Engineer: The target is dephospho-CoA kinase from Thermoactinomycetaceae: MIIGLTGGIATGKSTVSKMFQERGAKIIDADQIARLVVEPETEGLQQVVAAFGEGVLDSQGRLNRKALADIIFHNPNARQRLNTILHPLIRTEMKRQTAEFQRENVEAVIIWDVPLLFESGLTQLVEKVIVVYIPESLQIMRLMERDQLSEREAKARLGAQLSIEEKKKMADFVIDNSQPVLHTERQVDQLWNYLALKNG

The starting nanobody, numbered sequentially along its chain, is: EVQLVESGGGLVQAGESLRLSCAASGSISNVSKMGWYRQPPGKQREGVAAIYSWGNTAYAESVKGRFAISKANAKNTVYLQMNSLRPEDTAVYYCKVVANGIDYWGQGTQVTVSS

Analyst: All structures and effects on binding discussed here are computed rather than measured.

Engineer: With the starting nanobody as the template, which way does D103Y move binding?

Analyst: Downward, by prediction. Asp103 in CDR3 forms a salt bridge with the target's Lys128. Tyrosine instead rests against the target's Lys128 and Gly200 and hydrogen-bonds to its Glu127, while binder Ala58 gains contact with target Val106. These additions apparently don't repay the lost charge pair.

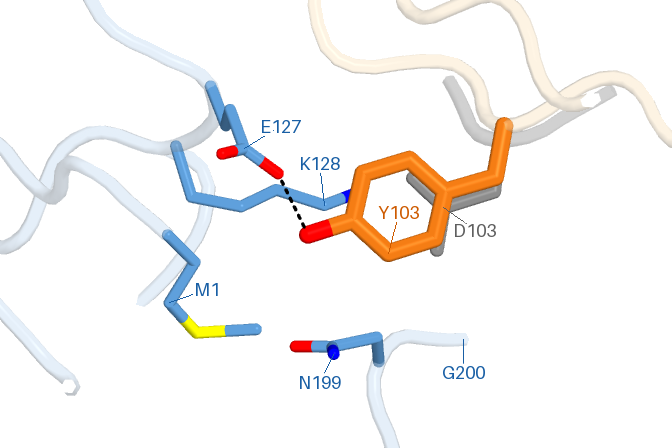
D103Y near target Glu127, Lys128 and Gly200, with the old side chain gray, the new one orange and target residues blue. Throughout, dashed lines are the polar contacts of just the one model drawn; the text counts only contacts that most of the models share.

Engineer: Is the N56E variant a better binder than the template?

Analyst: No, it's predicted to be poorer. Asn56 in CDR2 only grazes Lys95 and Ala99 on a target helix. Glutamate settles against that alanine, and binder Asp103 gains a salt bridge to target Lys198. These gains don't explain the decline, though a charge may be costly to tuck against a nonpolar side chain.

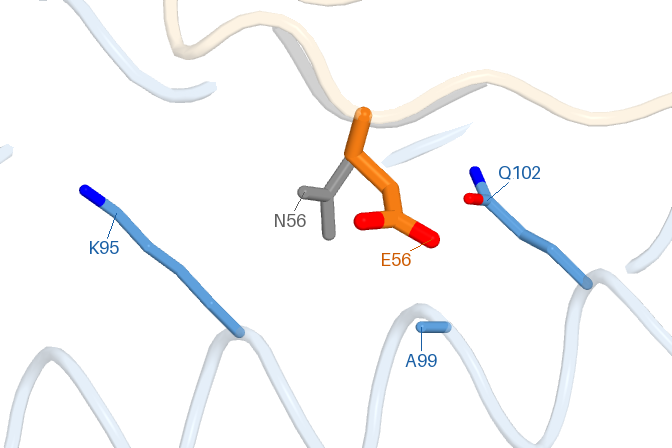
N56E beside target Lys95, Ala99 and Gln102.

Engineer: Does A58Y bind more tightly?

Analyst: No, far less tightly in the prediction. Ala58 in CDR2 lies against the target's helical Gln102. With tyrosine there, no reliable binding arrangement emerges, which suggests too little room for a large ring.

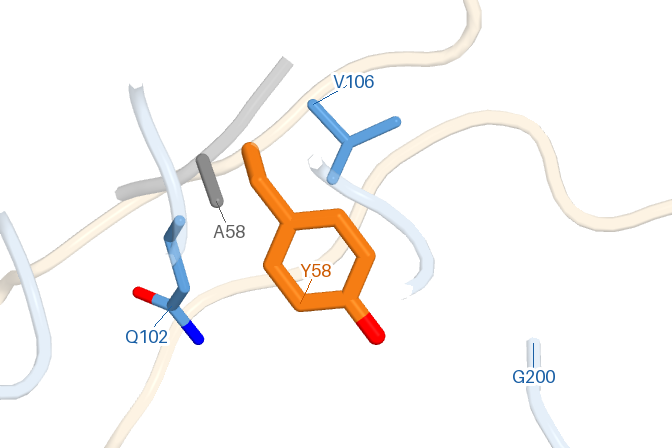
A58Y with target Gln102, Val106 and Gly200.

Engineer: If S32G were the only difference from the template, would binding stay the same?

Analyst: No, it's expected to fall sharply. Ser32 in CDR1 hydrogen-bonds to the backbone of Val126 in a target loop, whereas the glycine variant has no dependable placement. Removing the side chain altogether leaves nothing to meet that loop and may make CDR1 too flexible.

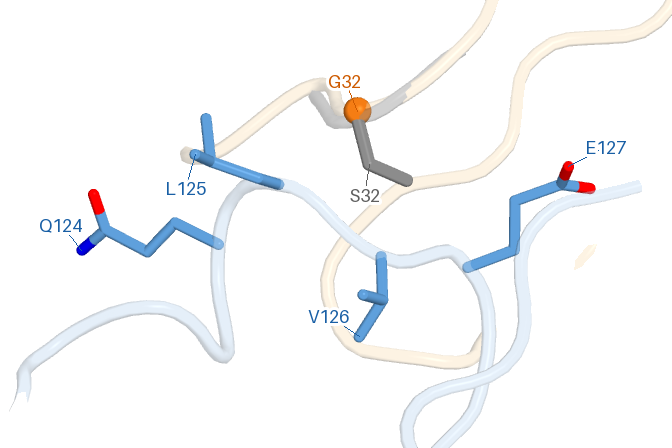
S32G beside target Gln124, Leu125, Val126 and Glu127.

Engineer: What's the effect of A58V?

Analyst: Roughly neutral, as modelled. Valine keeps alanine's contact with target Gln102. However, binder Tyr52 stops packing against that glutamine, and framework Lys64 loses its hydrogen bond to the backbone of target Arg103. Modest extra bulk seems tolerable but brings no advantage, so alanine stays.

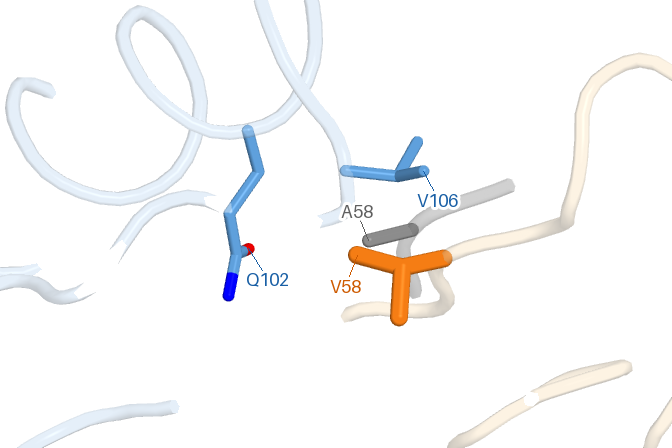
A58V near target Gln102 and Val106.

Engineer: Is the G55D variant a stronger binder?

Analyst: Yes, it's predicted to be stronger. Neither glycine nor aspartate at this CDR2 position keeps steady contact with the target, but the neighbouring Asn56 gains a hydrogen bond to target Gln102. The benefit may be indirect, with aspartate favoring a loop shape that presents its neighbour better. G55D joins the template.

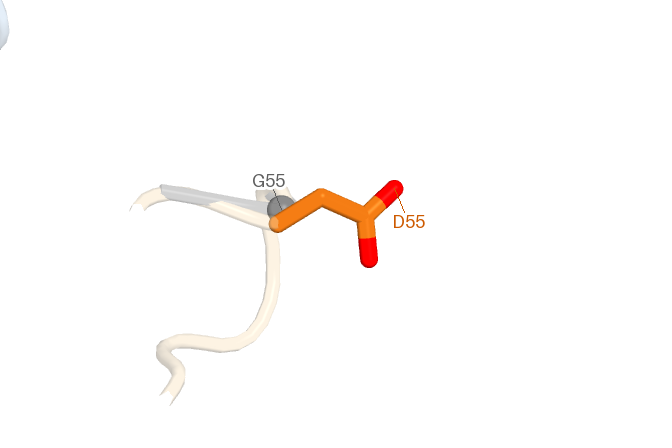
G55D, with no target residue close enough to be drawn.

Engineer: In which direction does N56Q shift binding?

Analyst: Upward, according to the prediction. Binder residue 56 trades its hydrogen bond to target Gln102 for one to the backbone of target Lys95, and it packs against the target's Ala99. Glutamine's extra methylene probably supplies the reach. Glutamate, tried before G55D, is equally long but is charged and cannot donate that bond. N56Q is carried forward.

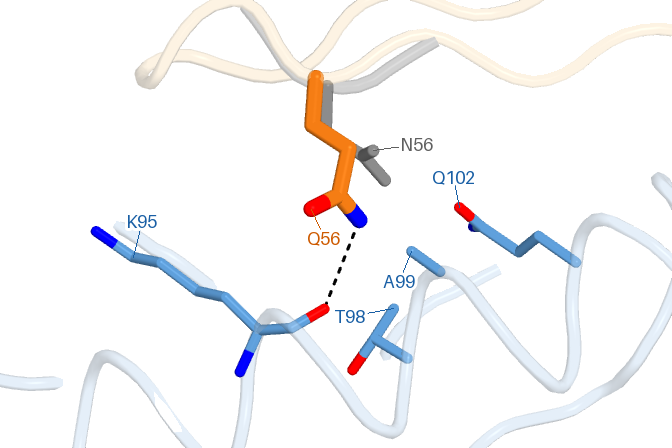
N56Q among target Lys95, Thr98, Ala99 and Gln102.

Engineer: Would S32N make a better binder than this template?

Analyst: No, a poorer one by prediction. Serine's bond to the target's Val126 backbone gives way to bonds with the backbone of Gln124 and Leu125, plus packing against Val126 and Glu127. The added contacts don't account for the outcome, though the larger side chain may fit awkwardly so close to the target's main chain.

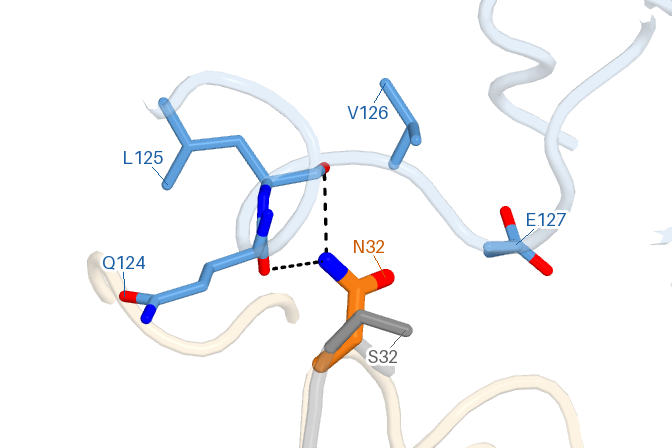
S32N alongside target Gln124, Leu125, Val126 and Glu127.

Engineer: With K33I, Y52S and G101Y together, does the nanobody bind more tightly?

Analyst: No, predicted binding is much weaker. In the template, Lys33 of CDR1 packs and forms a salt bridge with target Glu127, and bonds to the target's Gly200 backbone. Binder Tyr52 touches target Ile2 and Gln102 and hydrogen-bonds to Gln102 and Glu127. The backbone of Gly101 in CDR3 bonds to target Lys128.

The variant yields no trustworthy complex. Losing a charge, losing a ring and adding bulk could each hurt, but their shares can't be separated.

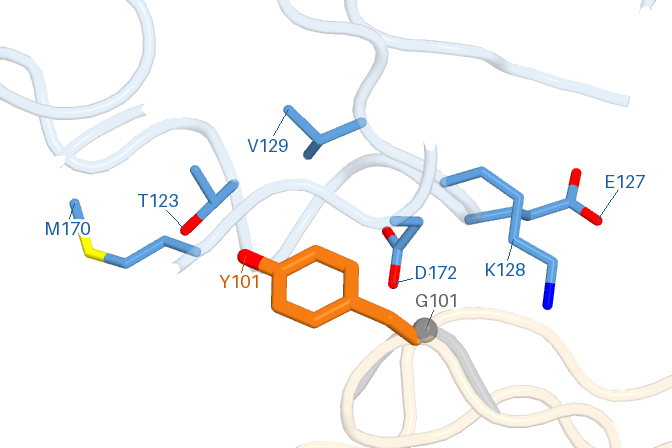
G101Y, with the variant laid onto the earlier design's pose, near target Glu127, Lys128, Val129 and Asp172.

Engineer: If Y52T were the only replacement, would binding be unchanged?

Analyst: No, it's computed to decrease greatly, and the nanobody's position becomes uncertain. Tyrosine in CDR2 spans the target's Ile2, on a strand, and its Gln102 and Glu127. Threonine keeps a hydroxyl but probably lacks the reach and flat surface to bridge that space.

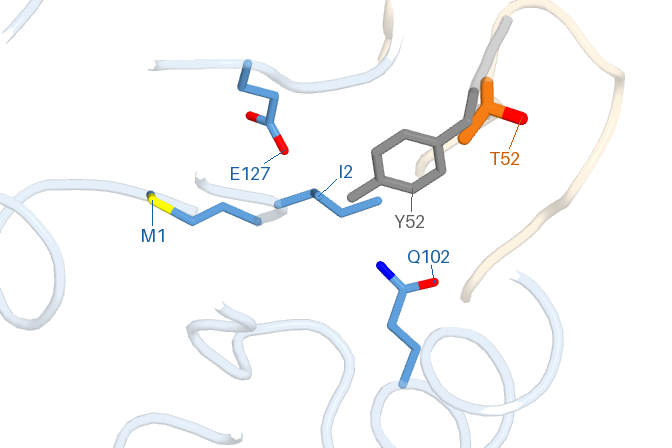
Y52T, with the variant laid onto the earlier design's pose, near target Met1, Ile2, Gln102 and Glu127.

Engineer: How would you sum up the effect of N100T?

Analyst: Negative, in the prediction. Asparagine and threonine at this CDR3 position both merely brush the target's Asp172, but binder Tyr52 loses its hydrogen bond to target Glu127. A branched side chain may alter the loop and shift the fit elsewhere, although the contacts leave the cause unclear.

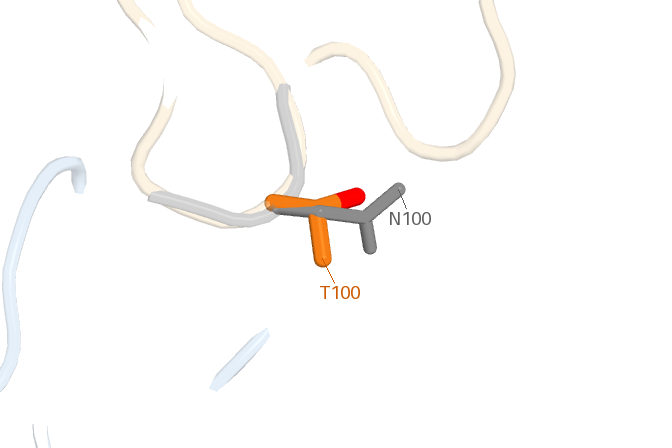
N100T, with no target residue near enough to be shown.

Engineer: Does S29T give a stronger binder?

Analyst: No, it's expected to bind about as well. Neither serine nor threonine at this CDR1 position has lasting contact with the target, so the added methyl probably has little to affect. The template keeps serine.

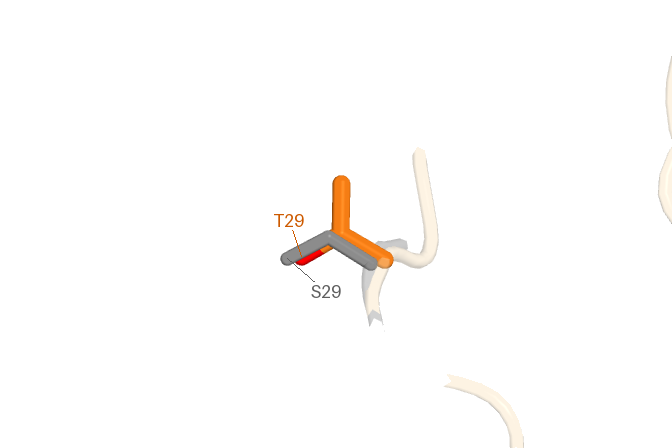
S29T, with no target residue within drawing range.

Engineer: Which way does binding go with S32A, Y52H and A99S combined?

Analyst: Upward, as modelled. Binder Ala32 gives up serine's bond to the target's Val126 backbone and rests against Glu127 instead. Binder His52 retains the packing on target Ile2 and the hydrogen bond to Gln102, but loses tyrosine's packing on Gln102 and bond to Glu127. Position 99 in CDR3 has no steady target contact before or after.

No single replacement can take the credit. Still, both lost hydrogen bonds are dispensable in this combination, so a small side chain at 32 and a polar ring at 52 may be what matters. All three enter the template.

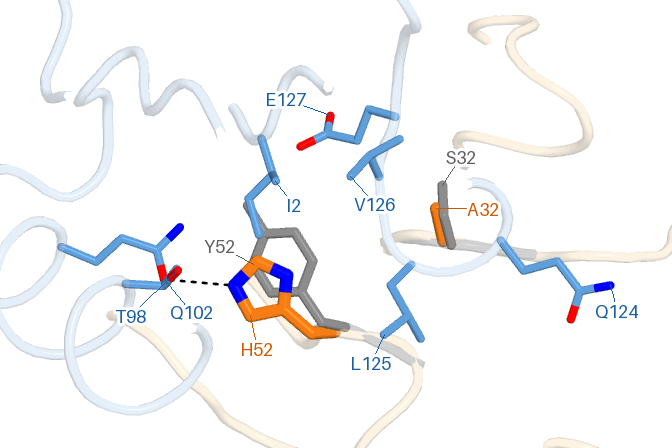
Y52H and S32A with target Ile2, Gln102, Val126 and Glu127.

Engineer: Is a variant with A32V, Y59L and D103G a better binder?

Analyst: No, it's predicted to be poorer. Valine at binder position 32 adds target Val126 to alanine's contact with Glu127. Tyr59 in CDR2 skims target Gln102 and Val106, while leucine skims only Val106. Glycine at binder position 103 forfeits both the salt bridge to target Lys128 and the packing against Lys198. That loss is a plausible cause given D103Y, but the other replacements may contribute.

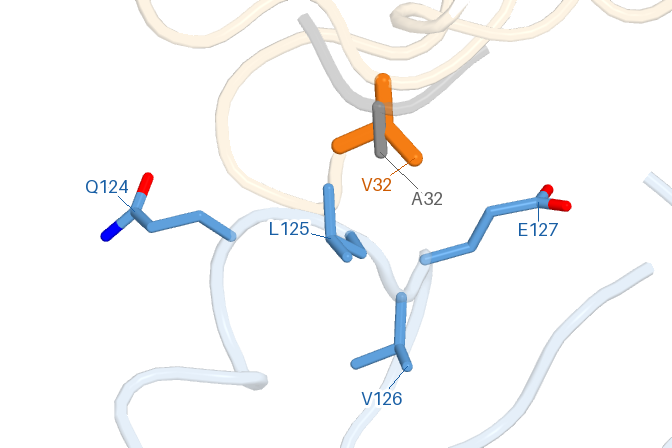
A32V beside target Gln124, Leu125, Val126 and Glu127.

Engineer: Do Q56Y, A58K and I102V together tighten binding?

Analyst: No, they weaken it greatly in the prediction, and no convincing complex forms. In the template, Gln56 bonds to the target's Lys95 backbone and packs on its Ala99, Ala58 meets target Gln102, and Ile102 in CDR3 only grazes target Lys128. Two larger side chains may crowd the target helix, in keeping with A58Y, but none of these replacements is tested alone.

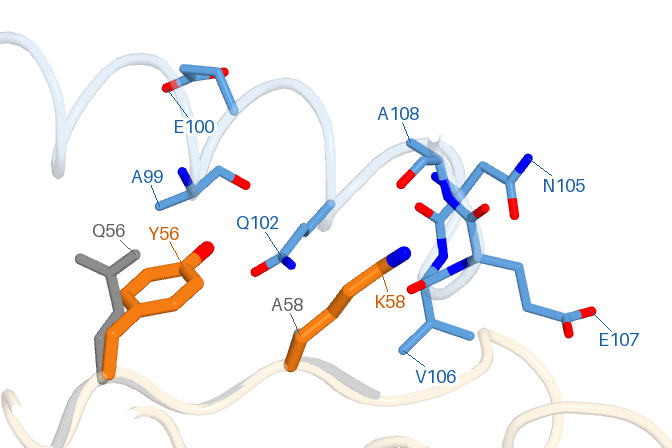
Q56Y and A58K, with the variant laid onto the earlier design's pose, near target Ala99, Gln102 and Val106.

Engineer: Which design is best overall?

Analyst: The one carrying S32A, Y52H, G55D, N56Q and A99S. It is predicted to bind far better than the starting nanobody, with a confidently modelled interface.

Its sequence is: EVQLVESGGGLVQAGESLRLSCAASGSISNVAKMGWYRQPPGKQREGVAAIHSWDQTAYAESVKGRFAISKANAKNTVYLQMNSLRPEDTAVYYCKVVSNGIDYWGQGTQVTVSS

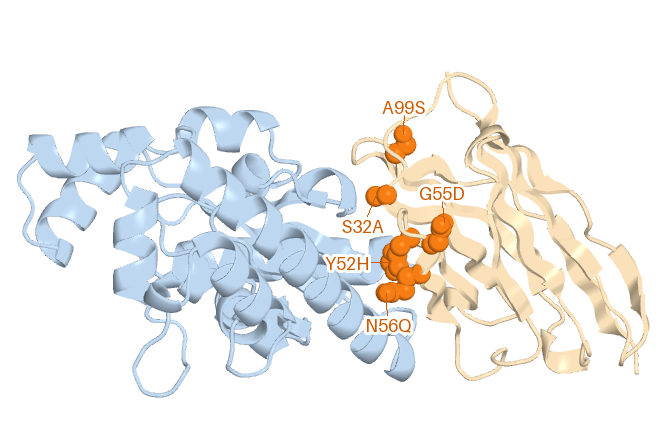
The final complex, with the target pale blue, the binder pale orange and side chains that differ from the start as orange spheres.

Engineer: What does this target want from a binder?

Analyst: Along the target's Lys95 to Arg103 helix, the predictions favor a neutral amide with reach at binder position 56, a small residue at 58, and a polar ring at 52 linking target Ile2 and Gln102. Aspartate at 55 seems to help indirectly. Binder Trp54 lies against the target's largely nonpolar patch of Ile2, Lys95, Trp112 and Leu125, though it is never varied.

Around target Glu127 and Lys128, they favor complementary charges, supplied by binder Lys33 and Asp103, with the clearer evidence for Asp103. Alanine or serine suits position 32. Binder Val98 packs on Glu127 and the Gly101 backbone bonds to Lys128, while framework Tyr37, Gly47 and Lys64 add contacts with target Gly200, Glu107 and Arg103, respectively.

The predictions argue against glycine or asparagine at 32, a short side chain at 52, glutamate at 56, a large residue at 58, threonine at 100 and giving up the acid at 103. Extra contacts alone are a poor guide, since several variants gain them and are still predicted to bind less well.